# Side-chain changes in a minibinder against a DUF2750 protein

The binder covered an exposed strand, its flanking loops, part of a helix and a loop near the C-terminus of its target, a DUF2750 domain-containing protein from Sphingobacteriaceae. Every structure and binding outcome here was computed, and none was measured.

Target sequence: MPTFTTQIPCEFDRNYFLKIEDDGRVAYAYLLEGEDTIGDVWLYNRQEAPAISFWRTEDMPFLNPTEYLAKEAAIKPISAESEIRCEWTESLDDGLIEVGIYIRDKFIASVASGSKPGWSVLVAKDGPLALVY

Starting binder, 68 residues: GNHEFEPVISPDGESEDGKEILYRIRVTDLNTGNVREFYALVPKDADESILDYFVSEAYDYARHDYNQ

Predicted starting complex, target first:
């Protein structure tokens, strides 16, 4: 299945990037500070999720189990960087960087410095891969 | 949700070809005594940080199940 990866720099601080990776099974967004991942969030599954009680290192990054998914969680995979829009902000309280992620003009997810995980509109309950937005 | 959880990881076997270790991760709800178990099959040459990742995942799944 076709894969997709891109890095999109923060518009006001070149030390921060959003990396989106779709390995043909699942897609994740990673907030980078330099080369360090400082936040992440699940974006979408491309396959049916397995049971969560048994993991293999070779199956990383993991599919989000169906029990966490919203009814509208099945979205078309990203096929081009032009489908992605980032909204970068700096927190007024602590100066931390946050990025809102739009796919084809729909807000999908948000990740901030230290968010592991971030928040998603595609989940219906909180889990370790995404929190309910 | 004020329950405390304690994860414990221990080796519990090897893969048939001997190249991977099967780890058992038990997460105990200290308030109820209930235990949730998870398993991870990890290559012997994997970075030690992978174990911390699986322990953190098991902890988070157990905690979220309680809070929902």
């Amino acid at each position: 299945m076709p894969t997709f990866t891109t890095q999109i720099p923060c518009e006001f601080d070149r030390n921060y990037f959003l990396k989106i990776e779709d390995d043909g099974r699942v897609a994740y967004a990673y907030l980078l500070e330099g080369e360090d991942t400082i936040g992440d969030v699940w974006l979408y599954n491309r396959q049916e999720a397995p049971a969560i009680s048994f993991w293999r290192t070779e199956d990383m990054p993991f599919l989000n189990p169906t029990e966490y998914l919203a009814k509208e969680a099945a979205i078309k995979p990203i096929s081009a960087e032009s489908e992605i829009r980032c909204e970068w902000t700096e927190s007024l309280d602590d100066g931390l960087i946050e990025v809102g992620i739009y796919i084809r003009d729909k807000f999908i997810a948000s990740v901030a410095s230290g968010s592991k995980p971030g928040w998603s509109v595609l989940v219906a309950k909180d889990g370790p891969l995404a929190l309910v937005y | 949700g004020n329950h405390e959880f304690e994860p414990v990881i221990s080796p519990d076997g090897e893969s048939e070809d001997g190249k991977e270790i099967l780890y058992r991760i038990r997460v105990t709800d200290l308030n109820t005594g209930n235990v949730r178990e998870f398993y991870a099959l990890v290559p012997k040459d994997a970075d030690e940080s992978i174990l911390d990742y699986f322990v953190s995942e098991a902890y988070d799944y157990a905690r979220h199940d309680y809070n929902q």

The binder's third strand paired with the target's backbone at Ser53, Trp55 and Thr57. Its helix lay across target Trp55, Met60 and Phe62 and reached the loop around Pro128. Each round changed the best design so far, called the running best.

## Round 1: E57I and Y61D

Together, E57I and Y61D probably impaired binding, according to the prediction. Both helix residues had touched target Trp55, and binder Tyr61 also reached target Ile52, Pro65, Tyr68 and Pro128. The variant could not be placed reliably. A small, charged aspartate plausibly suited this nonpolar patch poorly, but neither change was tested alone.

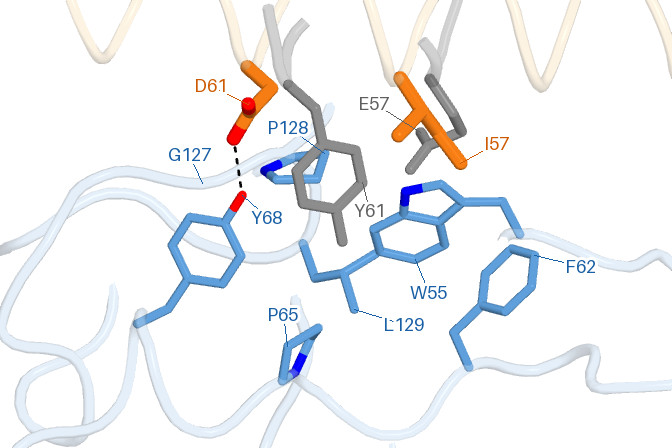
Y61D and E57I near target Trp55, Pro65 and Pro128, with old side chains gray, new ones orange and target residues blue. These views use one predicted model apiece and draw its polar contacts as dashes; the description keeps to bonds found in a majority of the models.

## Round 2: D60W

Modelling suggested that D60W might render the binder less potent than the running best. Asp60, on the binder's helix, had rested against target Pro128, whereas the variant had no dependable binding position. The indole may have been too bulky beside that loop.

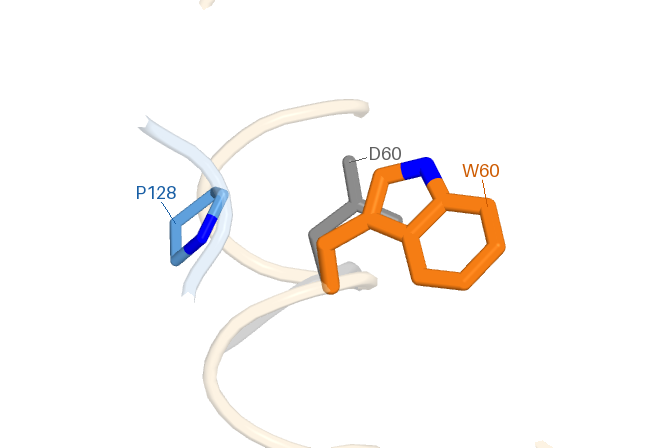
D60W, laid onto the earlier design's pose, beside target Pro128.

## Round 3: H64Y

Given H64Y, the model expected improved binding, and the change was kept. On the binder's helix, His64 had met target Asp126, Gly127 and Pro128. Tyrosine preserved those contacts and added Leu131, suggesting that its larger ring covered more nonpolar surface. Elsewhere, packing against target Ser53 and Thr57 increased, although binder Leu41 lost a hydrogen bond to Thr57.

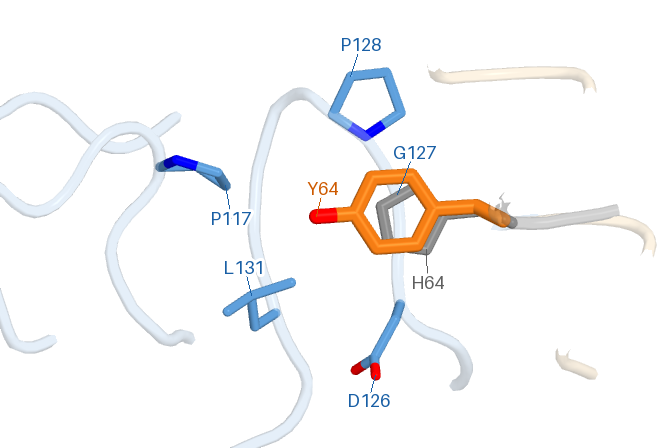
H64Y beside target Asp126, Gly127, Pro128 and Leu131.

## Round 4: A40R

Within the binder, A40R greatly decreased predicted affinity. Ala40, on the pairing strand, had only grazed target Trp55, and with arginine no convincing complex emerged. A light contact need not mean spare room: a long, charged side chain probably could not fit here.

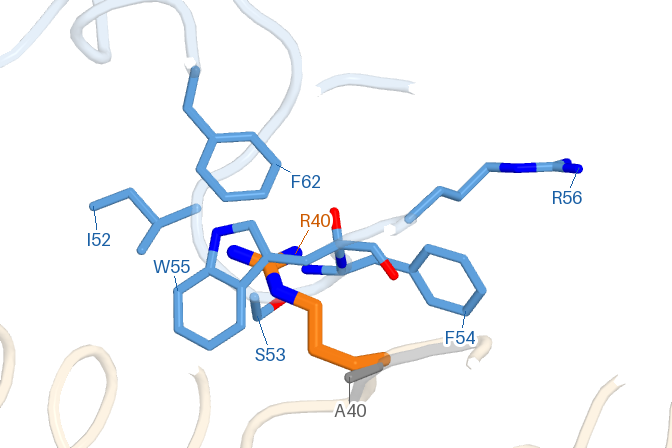
A40R, laid onto the earlier design's pose, near target Phe54, Trp55 and Arg56.

## Round 5: A40M

The binder bearing A40M was predicted to stick far worse than the running best. Alanine's slight contact with target Trp55 again gave way to an uncertain placement. Since methionine is uncharged, size seemed the likelier problem for both replacements.

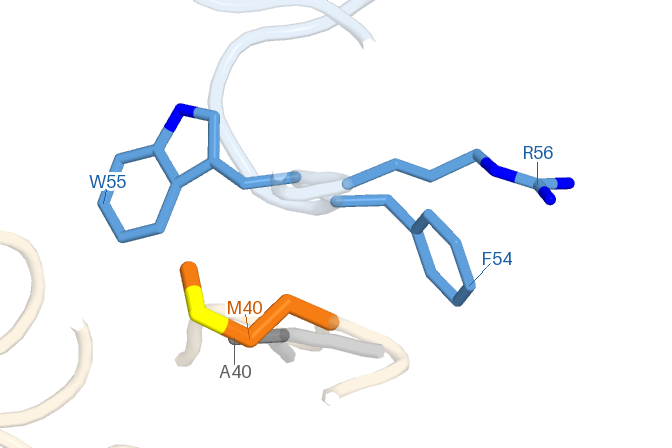
A40M, laid onto the earlier design's pose, near target Phe54, Trp55 and Arg56.

## Round 6: N31D and F54Y

When N31D and F54Y entered the running best, predicted binding improved, and both were carried forward. Binder loop position 31 had no lasting target contact before or after. On the helix, binder Phe54 had touched target Trp55, Thr57 and Phe62. Tyrosine kept the aromatic contacts and hydrogen-bonded to the backbone and side chain of Thr57.

Binder Leu41 also regained its lost hydrogen bond and Ala40 settled against target Trp55, while binder Phe38 and Val42 lost some packing. A hydroxyl finding polar partners beside an aromatic patch was the likeliest explanation, though F54Y was not isolated.

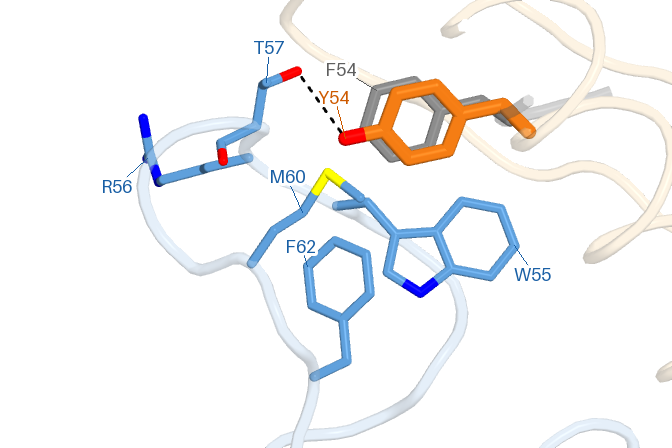
F54Y among target Trp55, Thr57 and Phe62.

## Round 7: Y54E

Y54E probably impaired binding severely, judging by the model. Binder Tyr54 had joined ring contacts at target Trp55 and Phe62 with hydrogen bonds at Thr57, and the glutamate variant found no reliable position. Polarity alone apparently could not replace the ring, and burying a charge is costly.

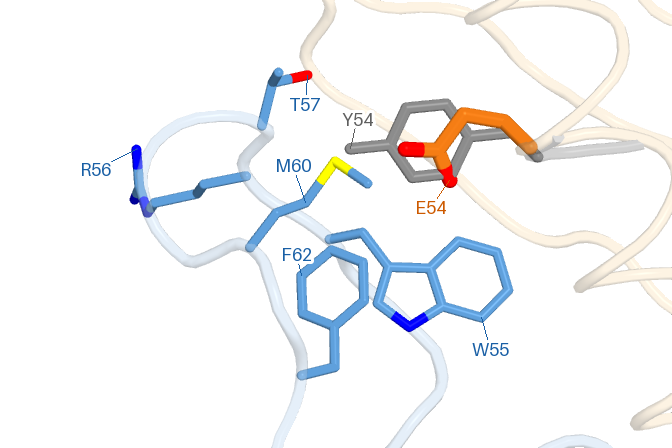
Y54E, laid onto the earlier design's pose, near target Trp55, Thr57 and Phe62.

## Round 8: Y53F and Y61M

Y53F with Y61M was predicted to render the binder far less potent than the running best. On the helix, Tyr53 had touched target Met60 and Phe62, while Tyr61 occupied the patch between target Trp55 and Pro128. The new complex was too uncertain to read. As in round 1, losing the ring at 61 may have mattered, but the accompanying change prevented a firm assignment.

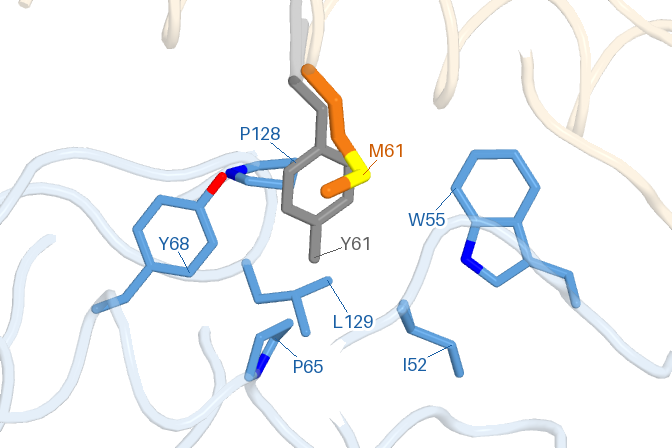
Y61M among target Ile52, Trp55, Pro65, Tyr68 and Pro128.

## Round 9: Y64R

Given Y64R, the model expected sharply diminished binding. Binder Tyr64 had covered target Asp126, Gly127, Pro128 and Leu131, but arginine yielded no trustworthy arrangement. Despite the nearby aspartate, this loop seemed to prefer a ring to a flexible, positive side chain.

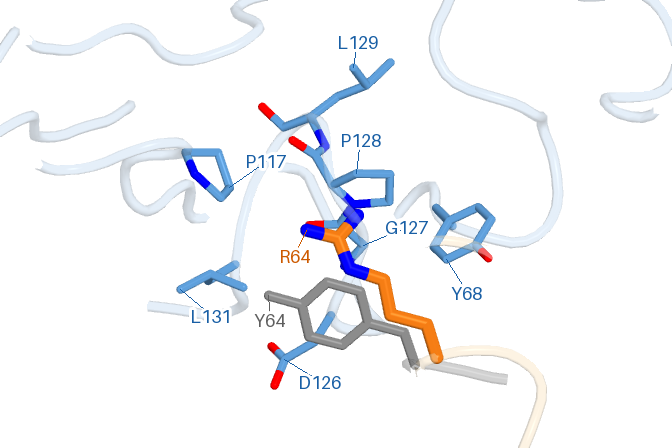
Y64R, laid onto the earlier design's pose, near target Asp126, Pro128 and Leu131.

## Round 10: L41Y and Y64H

L41Y and Y64H together greatly decreased the binder's computed affinity. At strand position 41, tyrosine kept leucine's backbone bond to target Trp55 and its contact with Arg56, but lost the contact with target Phe54 and the hydrogen bonds to Thr57. Histidine at 64 gave up target Leu131, reversing round 3. Both losses plausibly contributed, and a new salt bridge from binder Glu20 to target Arg56 did not compensate.

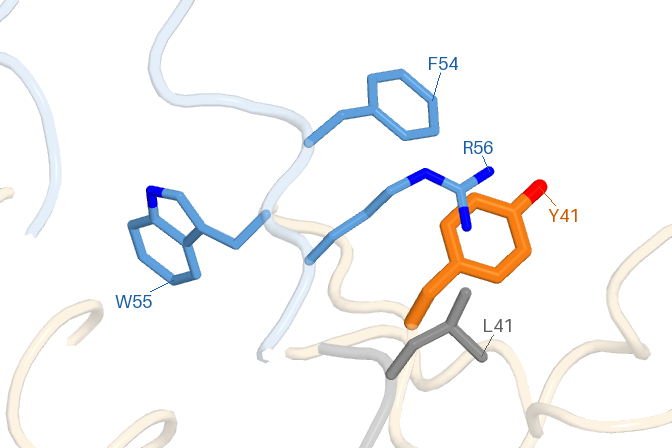
L41Y beside target Phe54, Trp55 and Arg56.

## Round 11: Q68Y

The binder bearing Q68Y was expected to hold the target far less well than the running best. Its terminal Gln68 had touched target Lys125 and hydrogen-bonded to the backbone of Asp126. Tyrosine touched both residues and bonded to the aspartate's side chain instead. The backbone bond may have been more valuable, but the contacts did not explain so large a decline.

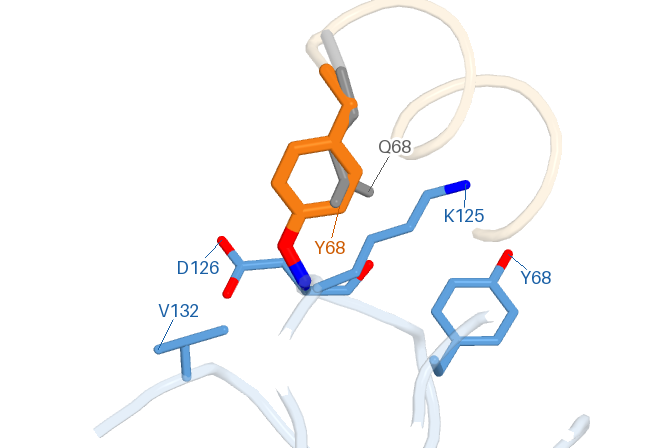
Binder Q68Y beside target Lys125 and Asp126.

## Round 12: E57M

When E57M was introduced, modelled binding improved, and this became the running best. Glu57, on the binder's helix, had leaned on target Trp55; methionine reached both Trp55 and Phe62. A flexible, nonpolar side chain presumably suited these rings better than a carboxylate did.

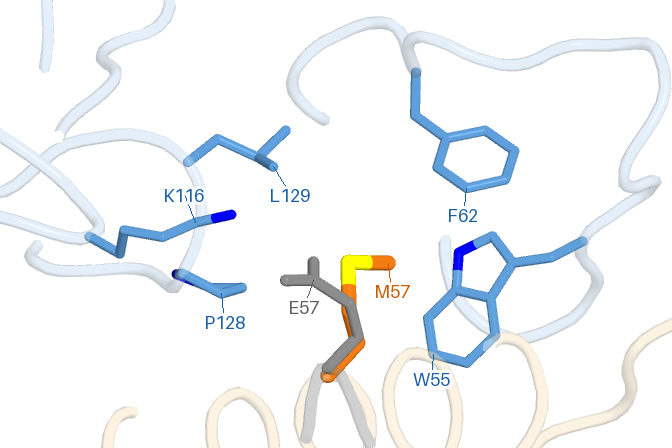
E57M beside target Trp55 and Phe62.

## Round 13: A40L and V42A

By the prediction, A40L with V42A probably weakened binding a great deal. On the binder's strand, Leu40 added target Arg56 to alanine's Trp55 contact, while position 42 only brushed target Thr57 before and after. Binder Tyr54 gained contacts, but Leu41 lost its packing against target Arg56 and its hydrogen bonds to Thr57. Bulk at 40 may have disturbed the strand pairing, consistent with rounds 4 and 5, although V42A could have contributed.

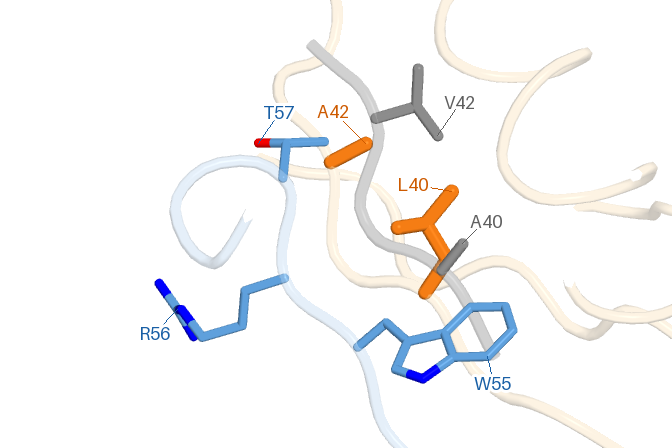
A40L and V42A along target Trp55, Arg56 and Thr57.

## Round 14: Y53W and Y61W

Y53W and Y61W appeared, in the model, to leave the binder far less potent than the running best. Each tryptophan on the helix met the same target residues as its tyrosine had, including Met60 and Phe62 for position 53, and Trp55 and Pro128 for 61. Binder Ala40 lost contact with target Trp55, while Tyr54 gained target Met60. Crowding was possible, but these shifts offered no clear explanation.

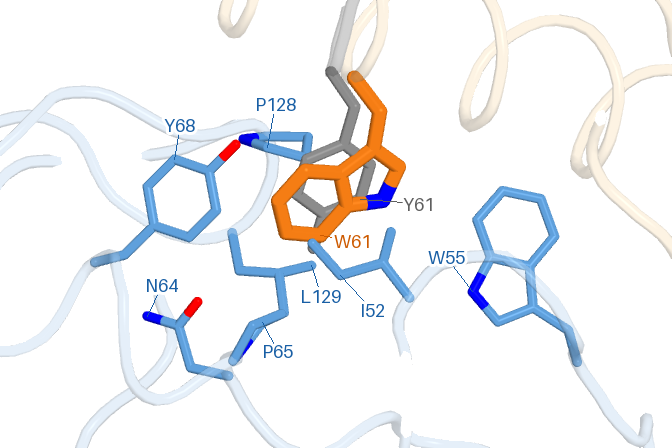
Y61W among target Ile52, Trp55, Pro65, Tyr68 and Pro128.

## Round 15: A58L

Given A58L, the model expected greatly diminished binding. Ala58, on the binder's helix, had sat directly against target Trp55, and the leucine variant had no well-defined placement. The space probably admitted a methyl group and little more.

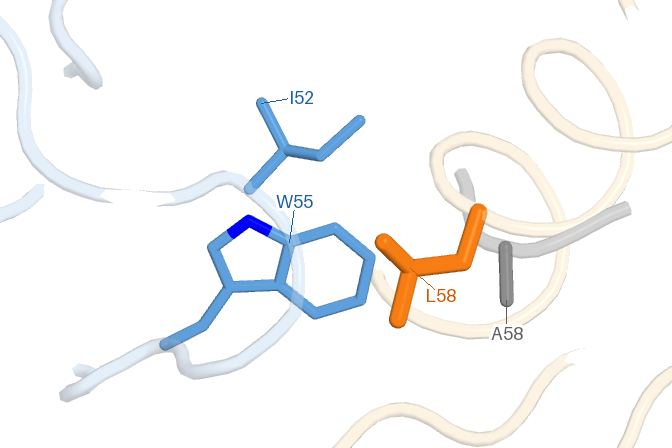
A58L, laid onto the earlier design's pose, near target Ile52 and Trp55.

## Round 16: L41P

Within the binder's pairing strand, L41P sharply lowered predicted affinity. Proline still touched target Phe54 and Arg56, but leucine's backbone hydrogen bonds to Trp55 and Thr57 vanished, and binder Pro43 lost contact with target Thr57. Proline lacks an amide hydrogen and constrains the backbone, which probably disrupted the pairing.

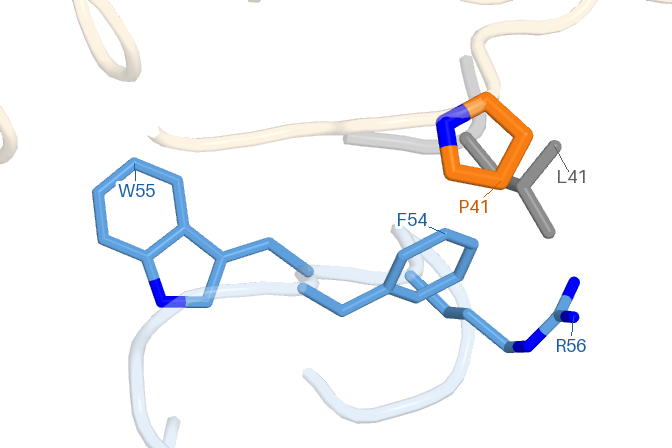
L41P beside target Phe54, Trp55 and Arg56.

## The resulting design

The overall best came from round 12 and carried N31D, F54Y, E57M and H64Y. It was predicted to bind far better than the starting design, with a confidently modelled interface.

Final sequence: GNHEFEPVISPDGESEDGKEILYRIRVTDLDTGNVREFYALVPKDADESILDYYVSMAYDYARYDYNQ

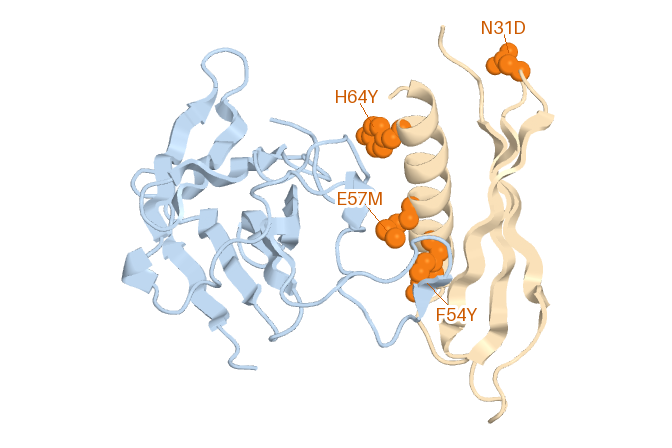
The whole final complex, with the target pale blue, the binder pale orange and side chains that differ from the start as orange spheres.

## What this target wanted from a binder

The predictions favored a binder strand paired through Tyr39 and Leu41 with target Ser53, Trp55 and Thr57. Around target Trp55 and Phe62, they favored small alanines at binder positions 40 and 58, nonpolar methionine at 57, and a tyrosine at 54 able to hydrogen-bond to target Thr57. Along the target's Pro128 loop, they preferred binder Asp60, Tyr64 and Gln68. Tyrosines at binder positions 53 and 61 also seemed worth keeping, though that evidence came only from paired changes.

The predictions argued against bulk at binder positions 40 and 58, tryptophan at 60, tyrosine at 68, charged replacements for the interface tyrosines, and changes that broke the backbone pairing at 41.